Q: The target is an allene oxide cyclase barrel-like domain-containing protein from Streptomycetaceae.

Target sequence: MRPLHRTAALTACVAAALAATLAPAGPAQAATPAPQVTGTLPGPWQPYRSKPFVDAAGDVCDFALRGDVVEDGEQIRTLAVDAAGTPTAQEVTGPLVLRYTDEATGAFVDRDLAGTAWLFHHPDGSQTWLVAGHLGLGIHAANPYQPRGYSVVGGVLALSIGTDHFPHVTAHAGPTEDVCATLTSMPPSS

Starting binder sequence: MITVEEIIEEIVKLRFKPGSDRKEFRKELRELFSKFEKGKSNEKKREEFRKELIKILSKYLII

In silico complex, binder last:
């Protein structure tokens, strides 16, 4: 019995491979980043783990979309800090496989989300992400910039996250898979 | 192409070191993205891209 899936992500760093839950309700912890590297930058690689999720019907797809972690060897490091020692640039990389399930039908697919992301934290609290490889990107219905949906985005992309905490893709070169559509096109698992 | 130029336009909104040559920065990014776009997507190619991108960013940007 392990019912514990209420763990809020402490730092919602996007891995290049992360299924980004990009309408964060708020930080689960203090905004303090990982311990400061006071000597050499880039800092040491540290383990990073994506979290499973369930998006209710209507939030990203017409059905409830479940994301489970099948494989995760992601790591994060600090590339730069400001004068106070707070990270201003981070790098996330490594293997990630997520299973996306349509909870109404049980249909599912596994997707390779391996890649690299560079996260830039601006003084006003906004962020820019550069991603190479793959990104699992959920756009919630409340997002004012893009229609709701869930996509696996491949190639190279730039993502802006404003102080309102809503992401939007500002540039992209590569393939896009609409996961909601993929799952809808599949026969039920039974 | 057009999509690569859109990515470069977002990157150039980041904070630059004083005196950085933005034309040369754009050129280096175009060359890197073109090289990566042609290569097959595998772990070795992604690692090469990551290393090259960090070199370019570190040369011009405050990161």
């Amino acid at each position: 019995m392990r019912p514990l899936h209420r763990t809020a992500a402490l730092t919602a760093c996007v891995a290049a491979a992360l299924a980004a839950t990009l309408a964060p309700a708020g930080p689960a912890q203090a905004a303090t980043p990982a311990p400061q590297v006071t000597g050499t930058l880039p800092g040491p690689w540290q383990p990073y783990r994506s979290k499973p999720f369930v998006d209710a019907a209507g939030d990203v797809c017409d059905f409830a979309l479940r994301g489970d972690v099948v494989e995760d060897g992601e790591q994060i490091r600090t590339l730069a800090v400001d004068a106070a020692g707070t990270p201003t640039a981070q790098e996330v990389t490594g293997p990630l496989v997520l299973r996306y399930t349509d909870e109404a039908t049980g249909a599912f697919v596994d997707r390779d989300l391996a890649g690299t992301a560079w996260l830039f934290h601006h003084p006003d609290g906004s962020q820019t992400w550069l991603v190479a490889g793959h990104l699992g990107l959920g756009i919630h219905a409340a997002n004012p910039y893009q229609p709701r949906g869930y996509s696996v985005v491949g190639g190279v992309l730039a993502l802006s996250i404003g102080t309102d905490h809503f992401p939007h893709v500002t540039a992209h070169a590569g393939p896009t898979e609409d996961v909601c559509a993929t799952l809808t096109s599949m026969p039920p698992s039974s | 192409m057009i999509t690569v130029e859109e990515i470069i336009e977002e990157i150039v909104k980041l904070r630059f070191k004083p005196g950085s040559d933005r034309k040369e920065f754009r050129k280096e990014l175009r060359e890197l993205f073109s090289k990566f776009e042609k290569g097959k997507s595998n772990e070795k190619k992604r690692e090469e891209f990551r290393k090259e991108l960090i070199k370019i960013l570190s040369k011009y940007l405050i990161i």

A: Every structure and every effect on binding described here comes from computed models of the complex, not from measurement.

Q: In the first round, does F33M strengthen how the binder holds onto the target?

A: No, binding is predicted to get weaker. F33, in the binder's second helix, rests against V156 on a target strand. With methionine there, the model cannot place the binder reliably. Both side chains are hydrophobic, so the broad, rigid ring may supply support that a flexible chain does not. The starting design stays.

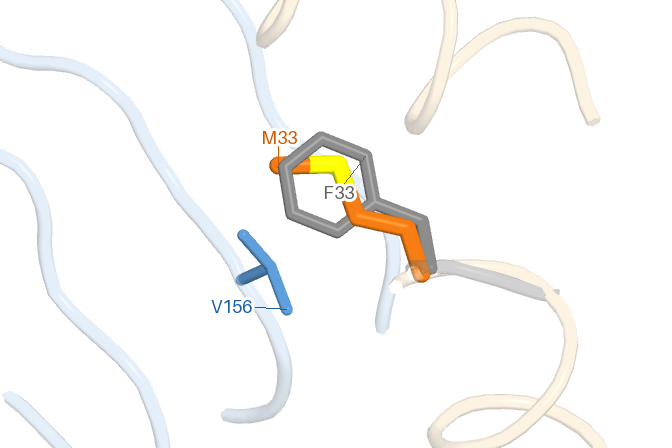
F33M laid onto the earlier pose near target V156, with the old side chain in gray, the new one in orange and target residues in blue. The close-ups each come from a single predicted structure, whose polar contacts are dashed; the text counts only contacts that most of the models share.

Q: Estimate whether I63V improves, impairs or maintains binding.

A: It likely impairs binding. I63, the binder's last residue, lies in a loop, packs against target F120 and makes a backbone-to-backbone hydrogen bond with target A80. The valine variant has no dependable pose. Valine offers the same backbone groups but is one carbon shorter, so reduced reach toward F120 is a plausible cause. I63 is kept.

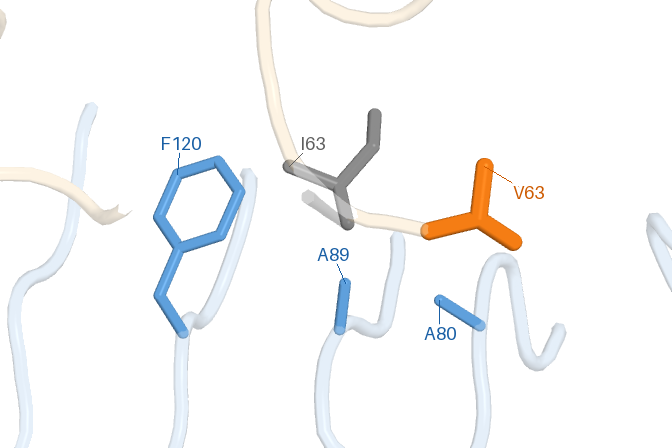
I63V laid onto the earlier pose, with target A80, A89 and F120.

Q: Is the interaction with the target likely to be reinforced by I7Y+R46W+R50W?

A: No, it is likely undermined. I7, in the binder's first helix, sits against target V156, A171 and H172. In the third helix, R46 only grazes target A114, G115 and G133, while R50 lies along target E91, T116 and W118 and forms a salt bridge with E91, despite the like charge of target R77 nearby.

With all three changed to aromatics, the binder's position becomes uncertain. Crowding or the loss of the salt bridge could be responsible, but this round cannot separate the mutations. None is carried forward.

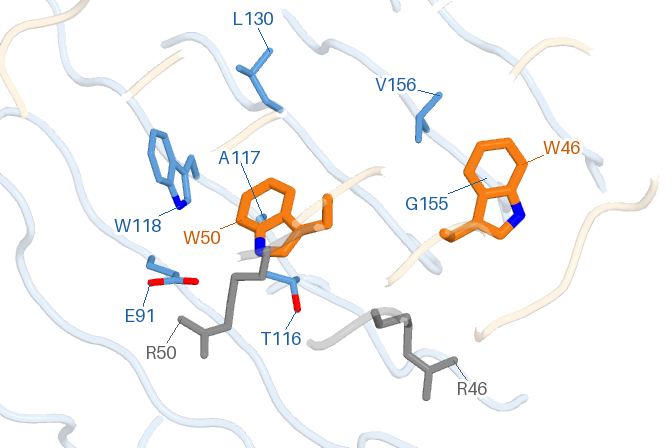
R50W and R46W, with target residues including E91, T116, W118 and V156.

Q: Is F49A a gain-of-affinity substitution?

A: No, it reduces predicted affinity. F49, in the binder's third helix, packs against target W118 and A132. Alanine cuts that side chain back to a methyl group, and no convincing pose emerges. It may leave too little hydrophobic bulk here, whether for the interface or for the binder's own packing. The starting design remains the best so far.

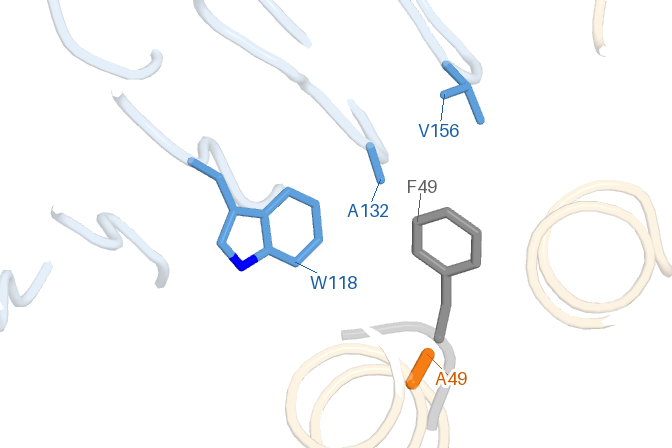
F49A, with target W118, A132 and V156.

Q: Does I7V strengthen the binder's hold on the target?

A: Yes, it is predicted to strengthen binding. Valine touches the same target residues as isoleucine, V156, A171 and H172, while farther away the binder's R50 picks up a contact with target W45. The binder may settle a little differently, but the unchanged local contacts do not explain the gain. The I7V variant becomes the best design so far.

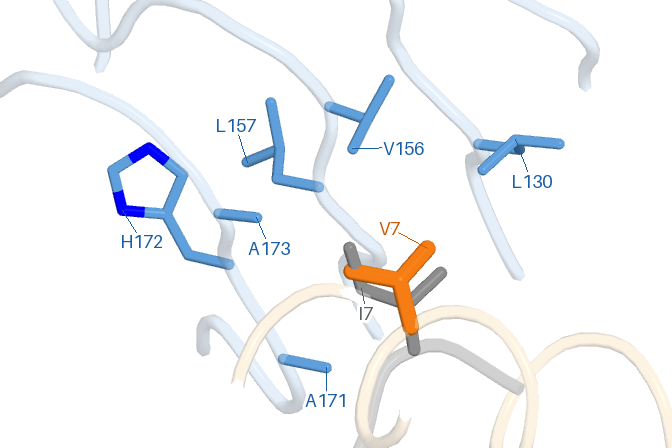
I7V, with target residues including V156, A171 and H172.

Q: What would you estimate for L14E+L53I+L57M: improved, impaired or maintained binding?

A: Likely impaired, and severely. The binder's L14, in a loop after the first helix, packs against target F120 and T128. In the third helix, L53 rests on target W118 and L57 just brushes F120. The triple variant yields no trustworthy pose.

Placing a charged glutamate against an aromatic ring is a reasonable suspect, since it would have to give up water without an obvious partner. The other two mutations also reshape hydrophobic side chains, though, so the blame cannot be assigned. All three leucines stay.

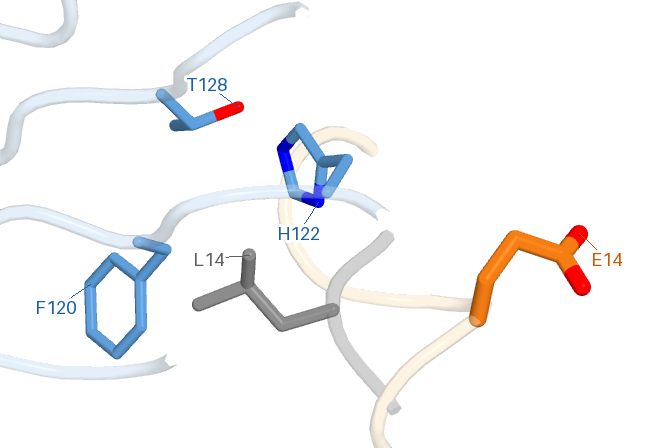
L14E laid onto the earlier pose, with target F120, H122 and T128.

Q: Is F49V likely to reinforce the interaction?

A: No, it is likely left as is. In the best design so far, F49 touches target W118, A132 and V156, whereas valine keeps no consistent contact with the target. Elsewhere, the binder's F33 gains contact with target V156 and its F36 with target G155, while its R50 loses target W45.

Those shifts may offset the missing ring. Given the alanine result, position 49 seems to need some hydrophobic bulk, though not necessarily an aromatic group. The mutation is not adopted in this round.

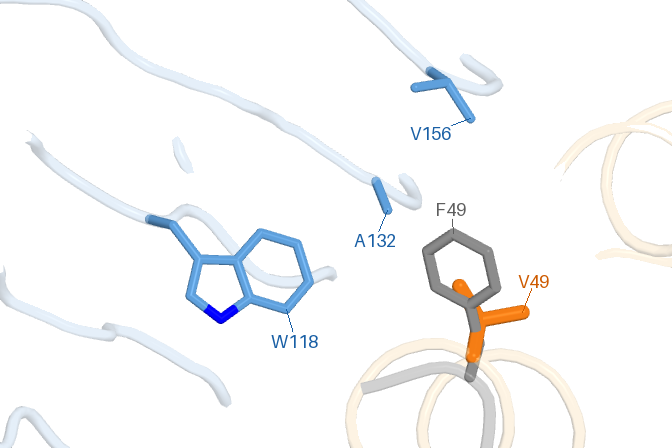
F49V, with target W118, A132 and V156.

Q: Is R46W by itself a gain-of-affinity substitution?

A: No, predicted affinity falls. The binder's R46 now lies against A114 in a target loop, and with tryptophan the model no longer settles on a pose. Arginine can bend along a surface and leave its charged tip in water, whereas a rigid indole may be hard to accommodate. This mutation could have contributed to the third round's result, which leaves the effects of I7Y and R50W open. R46 is kept.

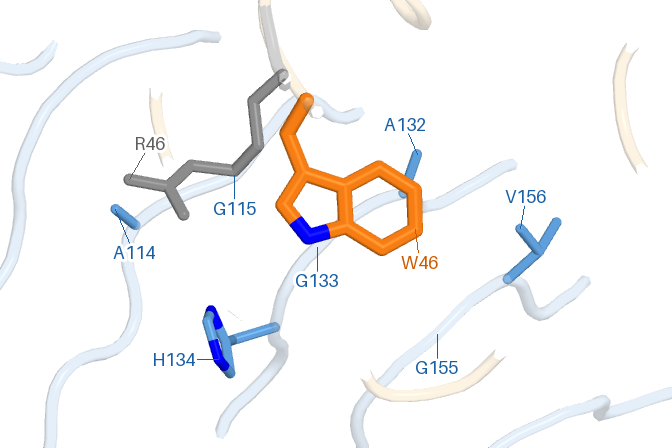
R46W, with target residues including A114, G115, G133 and H134.

Q: Does L53E tighten the binder's grip on the target?

A: No, binding is predicted to get much weaker. The binder's L53 packs against the ring of target W118, and the glutamate variant cannot be placed with confidence. Leucine suits that largely nonpolar surface. A carboxylate would probably be costly to bury there and might also be repelled by target E91 nearby. Leucine stays.

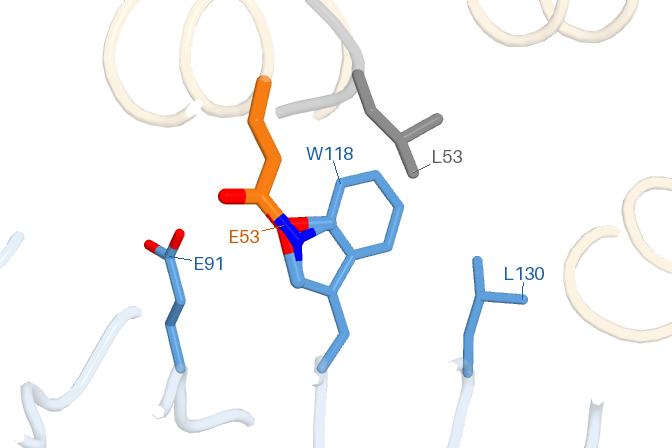
L53E, with target E91, W118 and L130.

Q: Estimate whether E43K improves, impairs or maintains binding.

A: It likely maintains binding. Position 43 is in the binder's third helix, and neither glutamate nor lysine makes a lasting contact with the target. Reversing a charge away from the interface appears to matter little. The best design so far keeps E43.

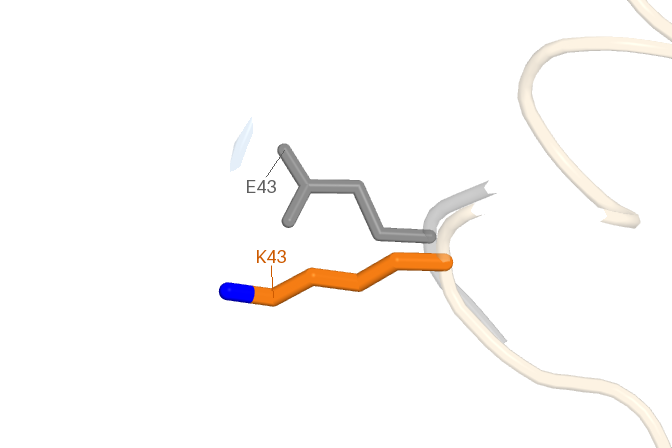
E43K, with no target residue close enough to be drawn.

Q: Is the interaction likely to be reinforced by E10S?

A: No, it is likely undermined, by a large margin. E10, in the binder's first helix, packs against target A158 and T170, and with serine the pose becomes unreliable. The glutamate has no salt bridge to the target, so its value may lie in its length, which lets it cover those small residues. Serine is also less favorable in a helix. E10 is retained.

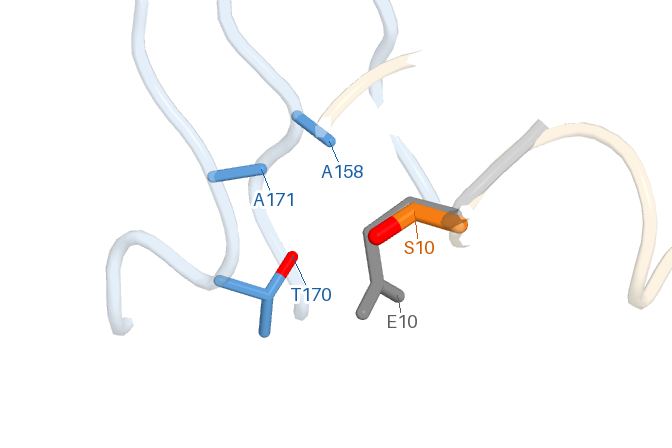
E10S laid onto the earlier pose, with target A158, T170 and A171.

Q: Is T3P a gain-of-affinity substitution?

A: Yes, predicted affinity improves. Position 3 lies at the start of the binder's first helix, and both threonine and proline pack against target A173, so the contacts alone do not account for the gain. Proline disrupts the middle of a helix but often fits its first turn, where it could stiffen the backbone and present a nonpolar ring to the alanine. T3P joins I7V in the best design so far.

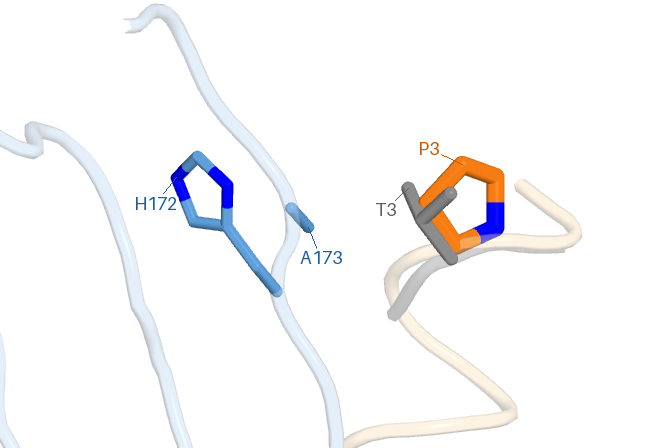
T3P, with target H172 and A173.

Q: Does I54T strengthen how the binder holds onto the target?

A: Yes, it is predicted to strengthen binding greatly. In the best design so far, I54 in the third helix makes only glancing contact with target L79, E91 and W118. Threonine packs against L79 and E91 and forms hydrogen bonds with E91 and W118. The binder's L57 also comes to rest on W118.

Threonine keeps isoleucine's branched shape near the backbone but adds a hydroxyl, which can donate a hydrogen bond to a carboxylate and accept one from an indole NH. That probably serves this partly polar spot better than a hydrocarbon does. I54T is carried forward.

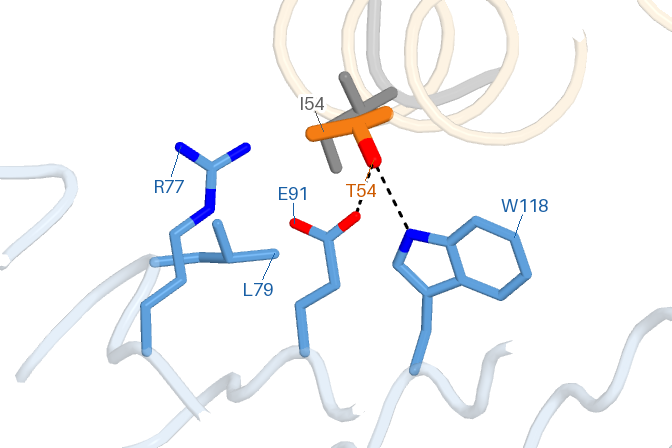
I54T, with target R77, L79, E91 and W118.

Q: Estimate whether E6Q+E37L+F49V improves, impairs or maintains binding.

A: It likely improves binding. Position 6, in the binder's first helix, only skims target A171 as either glutamate or glutamine. In the second helix, E37 has no stable target contact, but L37 packs against target G155 and A173. At position 49, phenylalanine's packing on target A132 gives way to valine's light touch on A132 and W118. The binder's F33 gains target V156, its F36 gains target A132 and G155, and its R50 loses target W45.

The second helix thus engages more fully. Leucine's new contacts are an appealing explanation, especially as F49V alone made little difference earlier, but neither E37L nor E6Q appears on its own, so the credit belongs to the combination. All three enter the best design so far.

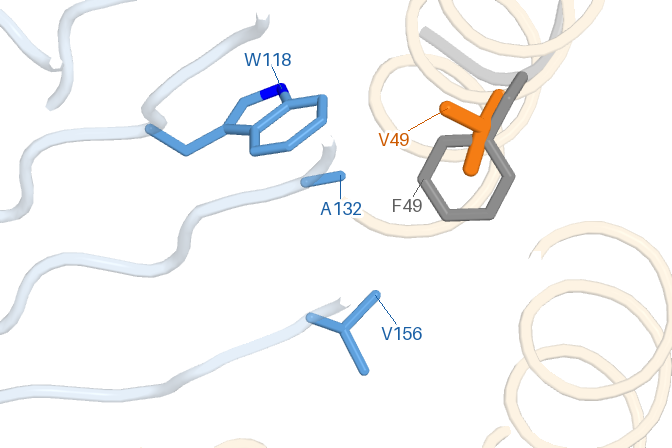
F49V, with target W118, A132 and V156.

Q: Is the interaction likely to be reinforced by V7M?

A: No, it is likely left about as it is. The binder's V7 touches target V156, A171 and H172. Methionine keeps V156 and A171, gives up H172 and reaches L130, L157 and A158. Elsewhere, the binder's R46 gains target G133 and H134, while its L53 loses target L130.

Wider contact brings no clear predicted benefit, perhaps because the gains are offset by the losses and by the cost of ordering a flexible chain. Since methionine matches valine, small size alone cannot explain valine's advantage over isoleucine. V7 stays.

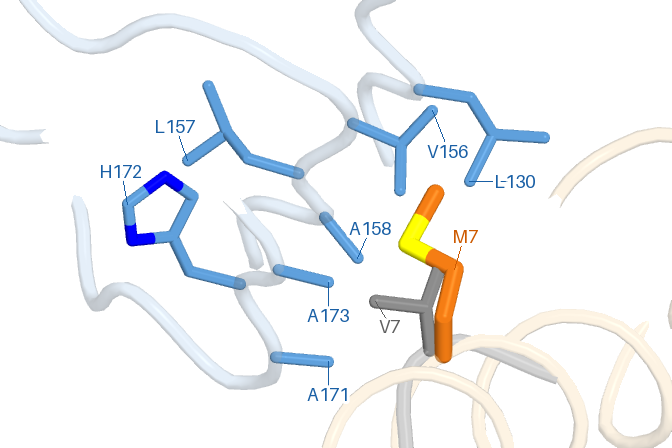
V7M, with target residues including L130, V156, L157, A158 and A171.

Q: Which design is best overall?

A: The one carrying T3P+E6Q+I7V+E37L+F49V+I54T. It has a confidently modelled interface and is predicted to bind far better than the starting design.

Final binder sequence: MIPVEQVIEEIVKLRFKPGSDRKEFRKELRELFSKFLKGKSNEKKREEVRKELTKILSKYLII

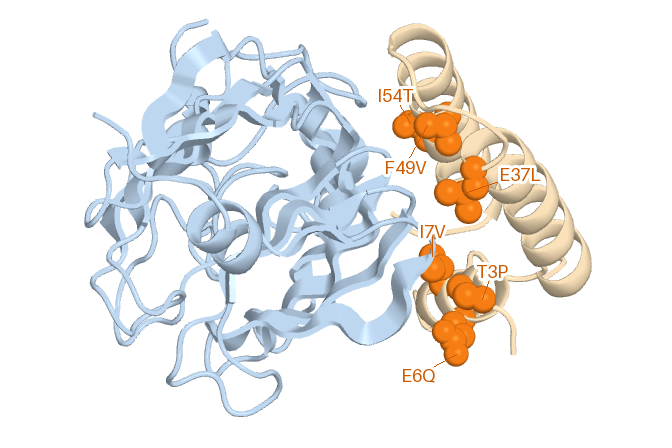
The whole final complex, with the target in pale blue, the binder in pale orange and the side chains that differ from the start as orange spheres.

Q: What does this target want from a binder?

A: The predictions favor hydrophobic coverage of its strands, with polar groups placed where they have partners. On one side, that means the binder's L53 and L57 on target W118, I11 and L53 on target L130, and L14 and I63 on target F120. On the other, it means the binder's F33, F36 and valine or methionine at 7 around target V156, with P3 and L37 against target A173 and the long side chain of E10 across target A158 and T170.

The largest predicted gain comes from a small hydroxyl-bearing residue at binder position 54, hydrogen bonded to target E91 and W118, beside the salt bridge from binder R50 to E91. Binder position 49 accepts phenylalanine or valine, and position 43 tolerates either charge.

The predictions disfavor a negative charge at binder position 53, and possibly at 14, as well as tryptophan at 46 and methionine at 33. They also argue against trimming position 10 to serine, 49 to alanine or 63 to valine.